# Editing a nanobody against Ignicoccus riboflavin kinase

The target, riboflavin kinase from Ignicoccus: MLAALYYVLKGDPYKALKEDLESLKKAKLLTEDLRITEKGMELIQQLISKPISLKGKVVSGDGEGRYYLSLEGYRRQVREKLGFDPFPGTLNVLLDPTSTEKKSTLMFKRPIILKGFTENGKRYGEVLAFPARVSGVEAALVIPLKTHHPPEIIELISPVELRKALKLKDGDEVEVLVY

The starting nanobody, numbered sequentially along the chain: EVQLQASGGGLVQAGGSLRLSCAASGRTFGLLSSAWFRQAPGKEREFVTAINWINGSTSYTDSVKGRFTISRDNAKNTVYLEMNSLKPEDTAVYYCATGKKLFYDNKISESTFDYWGQGTQVTVSS

Predicted complex (target, then binder):
């Protein structure tokens, strides 16, 4: 049902299941001609405004985060758009199944866009970012558009080294609030 | 705190075109909508146009439909107003506004928006 609401929001209502569209009409979230109602817009507003709580376990990455955060093209944009100078590295988290499903609601939020750029003769892609907190510590969830990570893996950047600041080891549970 | 900088105003002859910009700075995450309002001398500030950032949906006051176009650049946190076929009655100070609320048709007021720019003067000569 949420996926159907998203398709309508993006102007593609016929990608949604007919039964989901009918459910949305019965809930007075859509009109008969598939426009989003005031009630539907209020629900979308709540989905966007409410922080999403994701839970998972710390896992090791392949070190790519250190390399990408050494690039001035990304670092400058993080400073300008997220308001912090990032520690060169990422915290990788393997989400539990409920949190992996909840992560899909990020589709409603407005991402911060780190634009692609060319540096040292190589083209680097666009990255979506969402302000976040990891156990209360300032962070951002980052999603490269060409990510090869499974959907249950998330990457976090922060002005501090999160593993040290939170005394985290692989397998430790963490909570990530995404805004 | 969000700060808005409106620019691009000026003097133009009737039938001419102008492009206004409104750049947002500061804590801009969570901004979901932007708008342009205008205030002619001796009149109350009135709604001109708005855009939702999430899906690009727009609303226009009747007097500017077909002549004005609002657009956005999410990466730059900037909203634009392309004004074509300008008329002397378009003369006003144009204010950009932004906020953390989405709008839907027929429910747009000044209270929808949390942050306001200083305005930029548009003068259309006959």
């Amino acid at each position: 049902m949420l996926a159907a609401l998203y398709y309508v929001l993006k102007g593609d209502p016929y990608k949604a299941l007919k039964e989901d569209l009918e459910s949305l009409k019965k809930a007075k979230l859509l009109t008969e001609d598939l426009r989003i109602t005031e009630k539907g817009m209020e629900l979308i507003q709540q989905l966007i405004s409410k922080p999403i709580s994701l839970k998972g376990k710390v896992v090791s990455g392949d070190g790519e985060g250190r390399y990408y955060l050494s690039l001035e093209g990304y670092r400058r944009q993080v400073r300008e758009k997220l308001g912090f100078d990032p520690f060169p590295g990422t915290l990788n988290v393997l989400l539990d199944p409920t949190s992996t499903e909840k992560k899909s609601t990020l589709m409603f939020k407005r991402p911060i866009i780190l634009k692609g750029f060319t540096e040292n003769g190589k083209r680097y892609g666009e990255v979506l970012a969402f302000p976040a907190r990891v156990s209360g510590v300032e962070a951002a969830l980052v999603i490269p558009l060409k990510t090869h990570h499974p959907p249950e893996i998330i990457e976090l950047i922060s002005p501090v080294e999160l593993r040290k600041a939170l005394k985290l080891k692989d397998g430790d549970e963490v909570e990530v609030l995404v805004y | 705190e969000v700060q808005l900088q409106a620019s691009g105003g000026g003097l133009v002859q009737a039938g001419g075109s102008l492009r206004l910009s409104c750049a947002a700075s500061g804590r801009t995450f969570g901004l979901l909508s932007s708008a342009w309002f205008r205030q002619a001398p001796g009149k109350e500030r009135e709604f001109v146009t708005a855009i939702n950032w999430i899906n690009g949906s727009t609303s226009y006051t009747d007097s500017v439909k077909g002549r004005f176009t609002i657009s956005r650049d999410n990466a730059k946190n900037t909203v634009y107003l392309e004004m074509n076929s300008l008329k002397p009655e378009d003369t006003a100070v144009y204010y950009c506004a932004t906020g953390k609320k989405l709008f839907y048709d027929n429910k747009i007021s000044e209270s929808t928006f949390d942050y306001w720019g200083q305005g930029t003067q548009v003068t259309v000569s006959s």

Every structure and binding effect described here is a computed prediction, not a measurement.

1. In CDR2 of the starting nanobody, the first parent, W53 rests against target R110, while I54 touches target L9, I48 and R110 and makes a backbone hydrogen bond to K10. Does the W53→Y + I54→E variant lose predicted affinity? Yes, a great deal. No reliable complex emerges. A charge beside the target's hydrophobic L9 is a plausible cause, though the smaller ring at 53 may contribute.

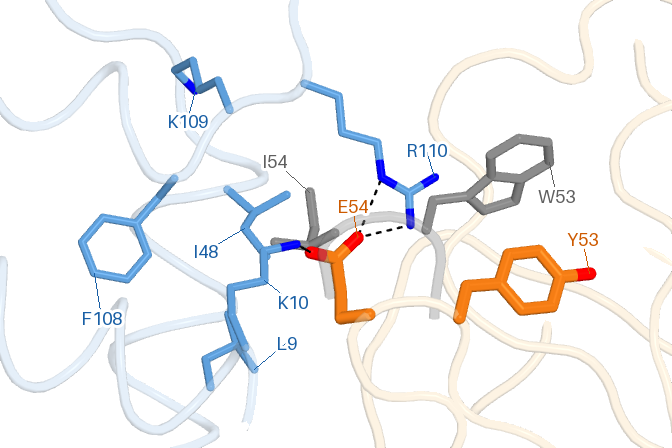
W53→Y + I54→E near target L9, K10, I48 and R110, with old side chains gray, new ones orange and target residues blue. In every panel, a dashed line is a polar contact in that particular model; the discussion ignores those that don't recur across predictions.

2. Binder F29 in CDR1 lies against target P131, and N52 in CDR2 grazes target M41. Briefly, what does F29→Y + N52→M do to predicted binding? It improves it, and this variant becomes the parent. Y29 touches target I112 as well as P131, and M52 settles against M41. Either gain in nonpolar packing could explain the result.

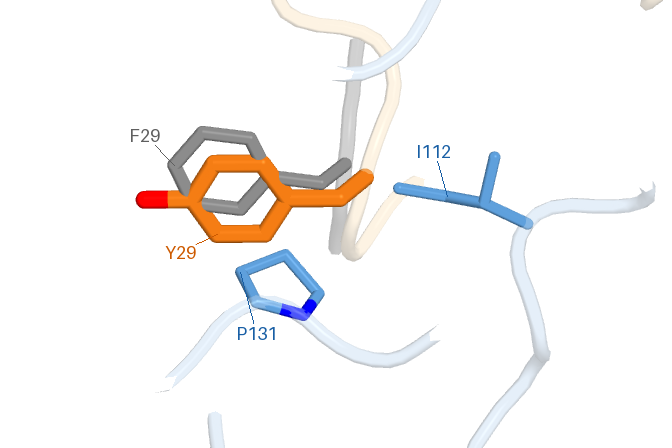
F29→Y beside target I112 and P131.

3. Binder L32 in CDR1 touches target I48, and Y104 in CDR3 covers target T37, E38 and M41. True or false: L32→Y + Y104→L strengthens modelled binding? False; it weakens, so the parent stays. Y32 adds contacts with target K109 and R110, including a hydrogen bond to the R110 backbone, while L104 loses T37. That loss may outweigh the gains in this setting.

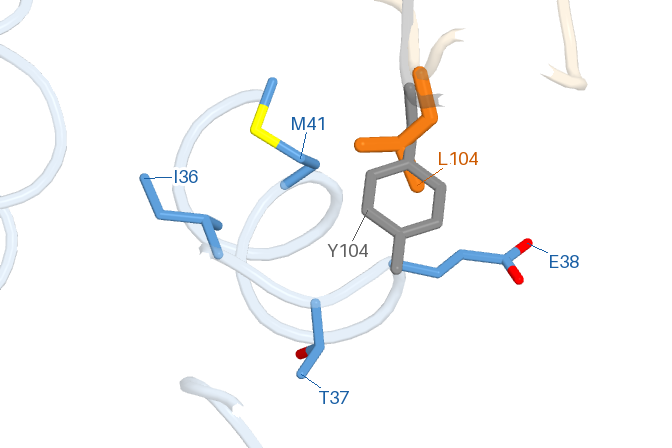
Y104→L beside target T37, E38 and M41.

4. Binder T28 in CDR1 only brushes target R110, while Y104 spans target T37, E38 and M41. Does T28→Q + Y104→R raise, lower or preserve predicted binding? It lowers it. Q28 finds no lasting partner, and R104 keeps only M41, forming no salt bridge with E38. Flexible arginine probably covers this patch less well than a ring.

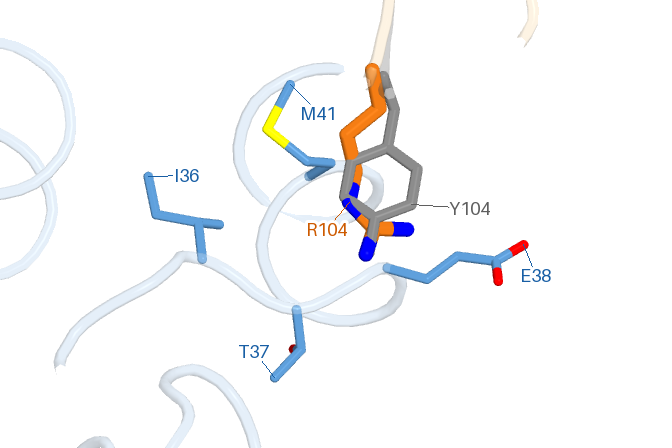
Y104→R beside target T37, E38 and M41.

5. Binder L31 in CDR1 makes a backbone hydrogen bond to target R110, and Y104 contacts target T37, E38 and M41. Does L31→K + Y104→R lose computed affinity? Yes, heavily, and the nanobody cannot be placed with confidence. R104 still allows a complex in variant 4, so suspicion falls on K31, whose positive charge may be repelled by R110.

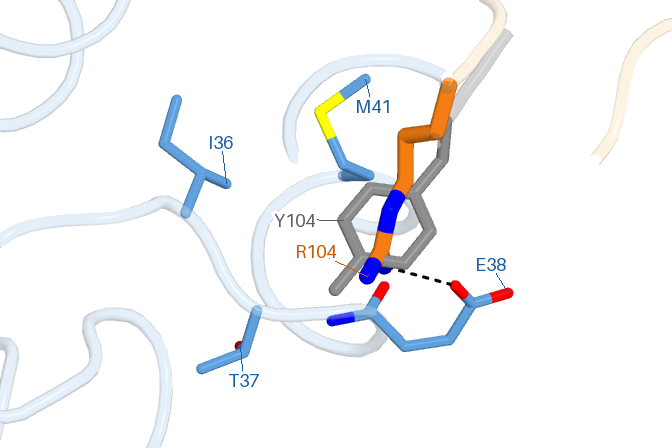
Y104→R with target I36, T37, E38 and M41.

6. Binder N55 in CDR2 touches target L9 and hydrogen-bonds to its backbone, while K101 in CDR3 skims target Q45. In short, how does N55→I + K101→H affect predicted binding? It impairs it severely, leaving no dependable pose. An isoleucine side chain cannot make asparagine's hydrogen bond, a likely cost, although H101 is not ruled out.

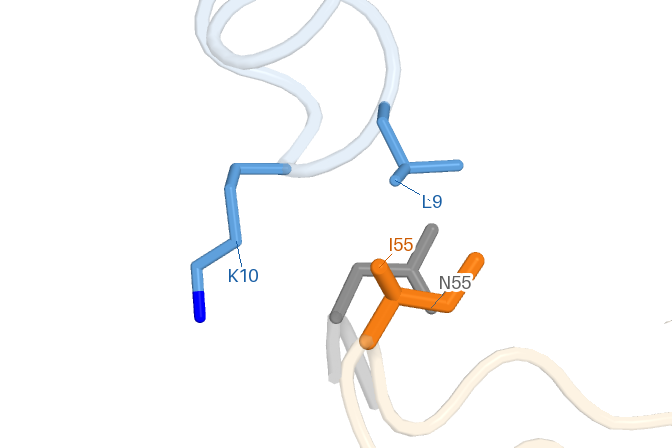
N55→I beside target L9 and K10.

7. Binder Y29 contacts target I112 and P131, while I54 sits against target L9 and F108 with a backbone bond to K10. True or false: Y29→F + I54→S strengthens predicted binding? False; it becomes far weaker, with no trustworthy complex. The starting design accommodates F29, so small, polar serine is the likelier problem, offering little to a hydrophobic patch.

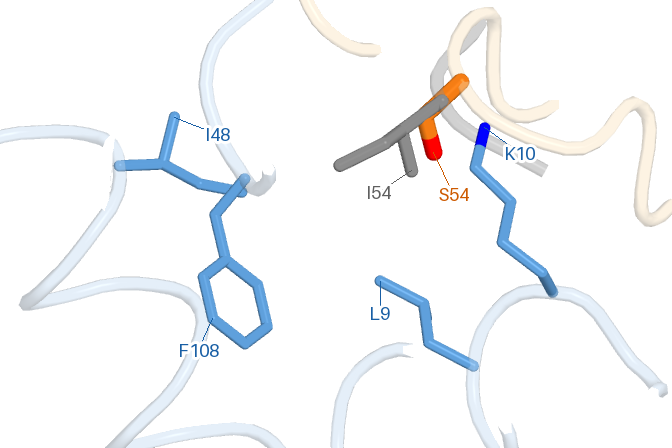
I54→S among target L9, K10, I48 and F108.

8. Binder Y29 meets target I112 and P131, I54 and N55 share target L9, and Y104 covers target T37, E38 and M41. Does Y29→F + I54→S + N55→T + Y104→F raise, lower or preserve modelled binding? It lowers it sharply, and no clear pose remains. Shrinking residue 54 and disturbing N55's hydrogen bond may loosen CDR2, but the four edits cannot be separated.

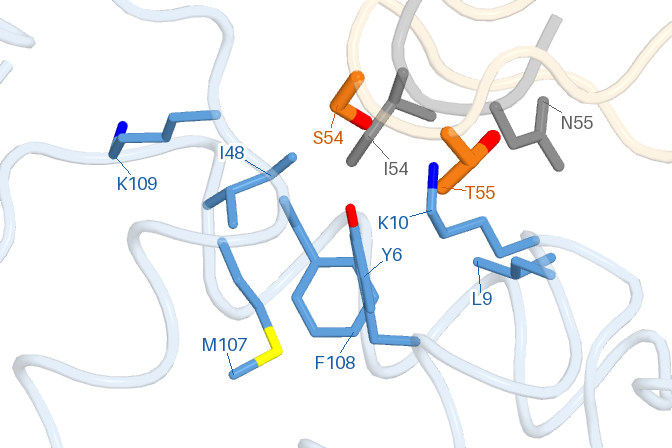
I54→S + N55→T near target Y6, L9, K10 and F108.

9. Binder L31 has its backbone bond to target R110, and F103 in CDR3 hardly reaches target M41. Does L31→R + F103→H lose predicted affinity? Yes, by a wide margin. R31 loses the bond and merely grazes R110, while H103 has no persistent contact. Together with variant 5, this suggests that positive charge at 31 suits this basic target loop poorly.

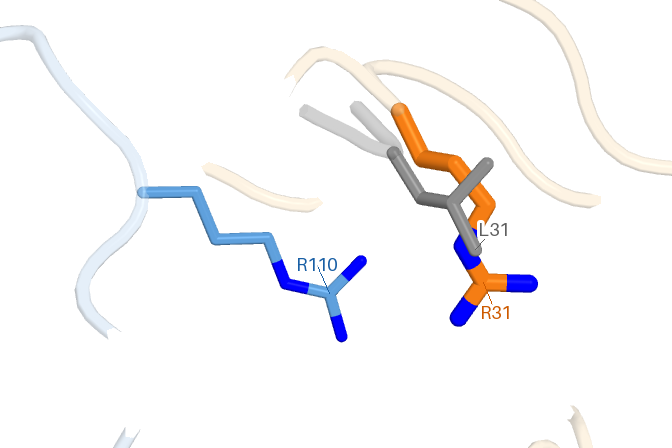
L31→R beside target R110.

10. Binder W53 leans on target R110, I54 on L9 and F108, and Y104 on T37, E38 and M41, while K101 brushes target Q45. Briefly, what is expected of binding with W53→F + I54→L + K101→I + Y104→I? It is greatly impaired. No reliable complex is available to show why, though trimming two large aromatic side chains may remove too much packing surface.

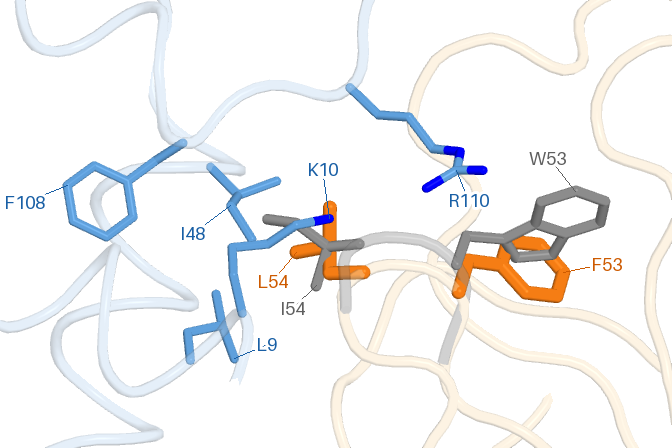
W53→F + I54→L near target L9, F108 and R110.

11. Binder I54 contacts target L9, K10 and F108, and F103 skims target M41. True or false: I54→L + F103→Y strengthens predicted binding? False; it is essentially unchanged, and the parent stays. L54 keeps the backbone bond to K10 but trades L9 and F108 for target R110, while Y103 remains peripheral. Similar size and chemistry probably make both edits tolerable.

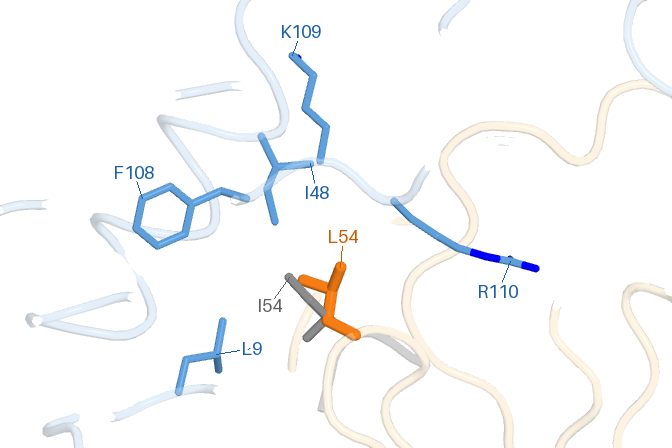
I54→L among target L9, I48, F108 and R110.

12. Binder L31 and I54 make backbone hydrogen bonds to target R110 and K10, respectively. Does L31→F + I54→L raise, lower or preserve computed binding? It roughly preserves it, and neither edit is kept. Both bonds survive, and L54 again shifts to R110. Position 31 apparently accepts a bulky, uncharged side chain, which supports charge as the trouble in variants 5 and 9.

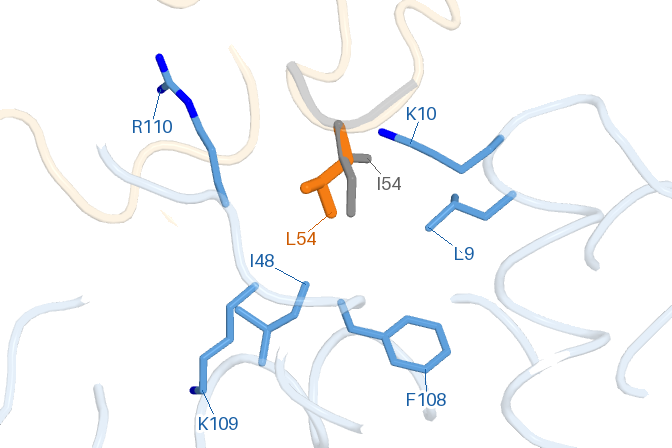
I54→L with target L9, K10, F108 and R110.

13. Binder L32 touches target I48, I54 touches L9, K10 and F108, and Y104 touches T37, E38 and M41; D105 in CDR3 has no stable target partner. Does L32→Y + I54→Y + Y104→L + D105→P lose predicted affinity? No, it gains affinity and becomes the parent. Y32 adds target K109 and R110 and hydrogen-bonds to the R110 backbone. Y54 lies along L9 and K10 and hydrogen-bonds to the F108 backbone. L104 keeps E38 and M41, and P105 makes no lasting contact. The edits at 32 and 104 are unfavorable as a pair in variant 3, so the gain seems to need Y54, P105 or both. Tyrosine offers packing plus a polar anchor, while proline might stiffen CDR3.

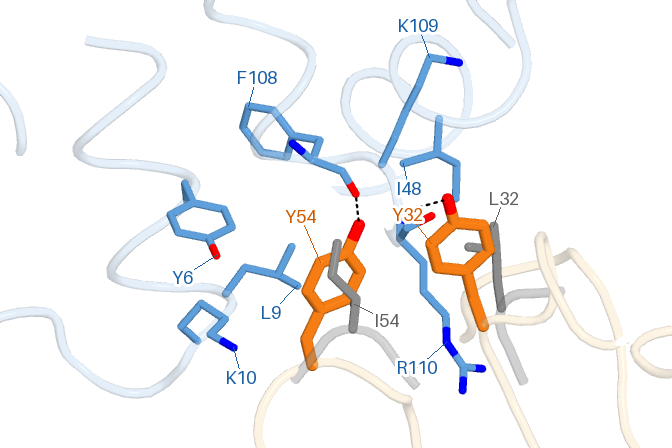
L32→Y + I54→Y among target L9, K10, I48, F108, K109 and R110.

14. Binder L31 and Y32 hydrogen-bond to target R110 and Y54 to target F108, while N106 in CDR3 has no regular contact. In brief, how does L31→I + Y32→P + Y54→L + N106→G affect modelled binding? It impairs it drastically, and the pose becomes uncertain. Losing both tyrosine anchors is a likely reason, and proline or glycine may also alter loop shape.

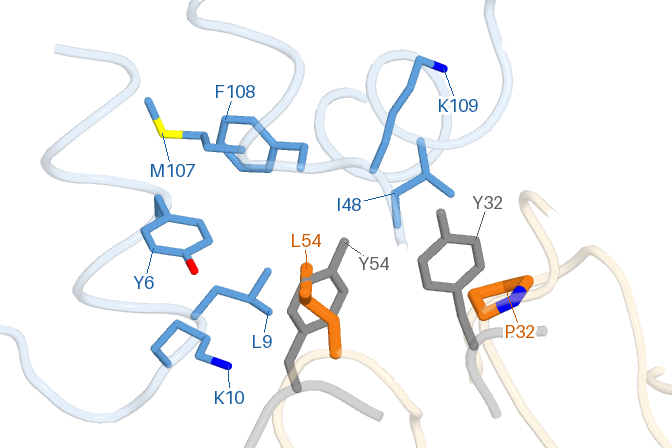
Y32→P + Y54→L near target L9, K10, I48, F108 and K109.

15. Binder W53 rests on target R110 and P111, and Y54 touches target L9 and K10 while bonding to the F108 backbone. True or false: W53→Y + Y54→F strengthens predicted binding? False; it gets weaker. Y53 loses P111. F54 packs against target Y6, L9, K10 and F108 but lacks the hydroxyl for the hydrogen bond. The wider packing apparently cannot offset one or both losses.

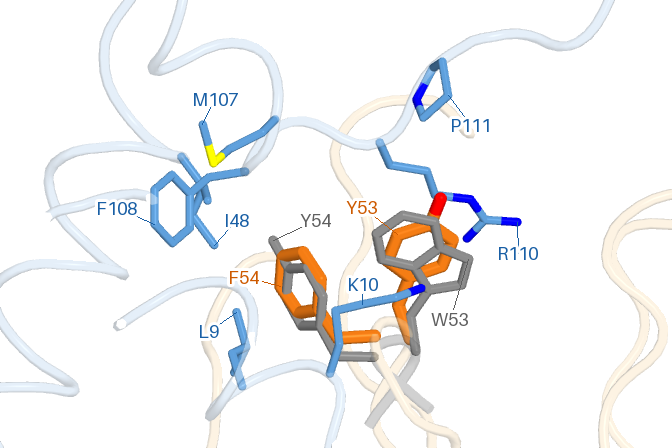
W53→Y + Y54→F near target L9, F108, R110 and P111.

16. Binder Y29 contacts target I112 and P131, and Y32 spans target I48, K109 and R110. Does Y29→F + Y32→L raise, lower or preserve expected binding? It lowers it. F29 keeps the same partners, whereas L32 gives up K109 and the hydrogen bond to the R110 backbone. The contacts point to position 32, although this pair does not isolate it.

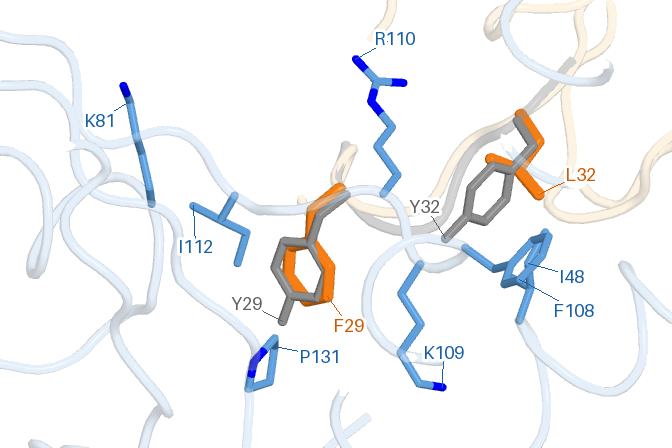
Y29→F + Y32→L near target I48, K109, R110, I112 and P131.

17. Binder Y29 sits on target I112 and P131, and Y54 bridges target L9, K10 and F108. Does Y29→A + Y54→K lose predicted affinity? Yes, the loss is large, and no convincing complex forms. Alanine probably leaves its hydrophobic patch uncovered, while lysine replaces a ring with positive charge near target K10.

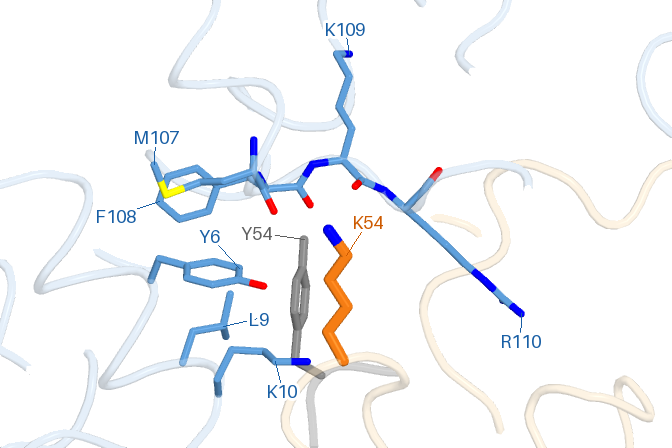
Y54→K, laid onto the parent's pose, near target L9, K10, F108 and R110.

18. Neither binder S57 in CDR2 nor binder T112 in CDR3 touches the target consistently. Briefly, what does S57→I + T112→I do to predicted binding? It improves it, and both edits are kept. I57 now packs against target L9, while binder I112 still lacks a partner. Binder M52, Y54 and framework N77 also gain contacts with target M41, Y6 and R110, respectively. Extra hydrophobic cover for L9 is the simplest explanation, though an indirect effect of T112→I remains possible.

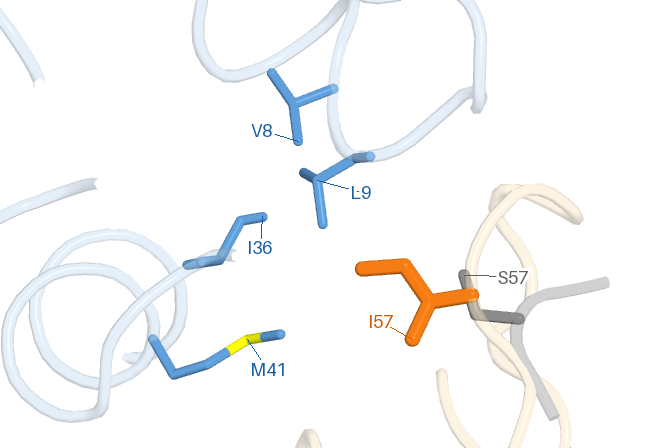
S57→I among target V8, L9, I36 and M41.

Variant 18 is the best design overall, with a confidently modelled interface and far better predicted binding than the start. It carries F29→Y + L32→Y + N52→M + I54→Y + S57→I + Y104→L + D105→P + T112→I.

Its sequence: EVQLQASGGGLVQAGGSLRLSCAASGRTYGLYSSAWFRQAPGKEREFVTAIMWYNGITSYTDSVKGRFTISRDNAKNTVYLEMNSLKPEDTAVYYCATGKKLFLPNKISESIFDYWGQGTQVTVSS

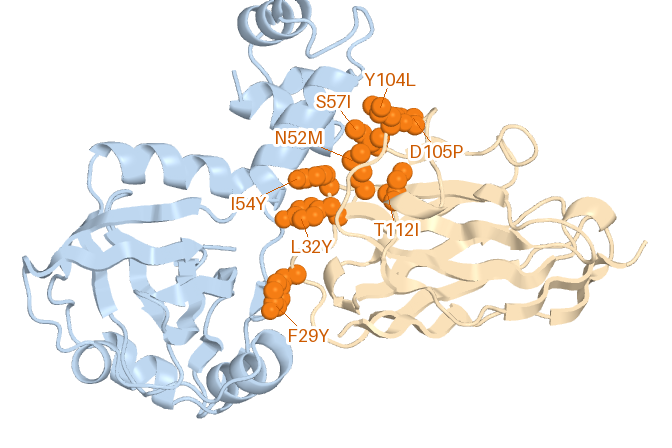
The whole final complex, with the target pale blue, the binder pale orange and side chains that differ from the start as orange spheres.

The predictions favor a binder that covers the target's hydrophobic patches while hydrogen-bonding to nearby backbone. Tyrosines at binder positions 32 and 54 do both, reaching the backbones of target R110 and F108. Around them, the models favor an aromatic ring at 29 against target I112 and P131, tryptophan at 53 against target R110 and P111, and an uncharged hydrophobic residue at 31. Nonpolar side chains at binder 52 and 57 suit target M41 and L9, and N55 appears worth keeping. In CDR3, the unedited K100 and L102 make backbone bonds to target Q45, L102 covers target M41, I44 and I48, L104 meets target E38 and M41, and K107 forms a salt bridge with E38.

The predictions disfavor designs with positive charge at binder 31 or 104, a small or charged residue at 54, a smaller ring at 53, alanine at 29 or proline at 32. Since these edits all come in combinations, each preference at a single position remains an inference.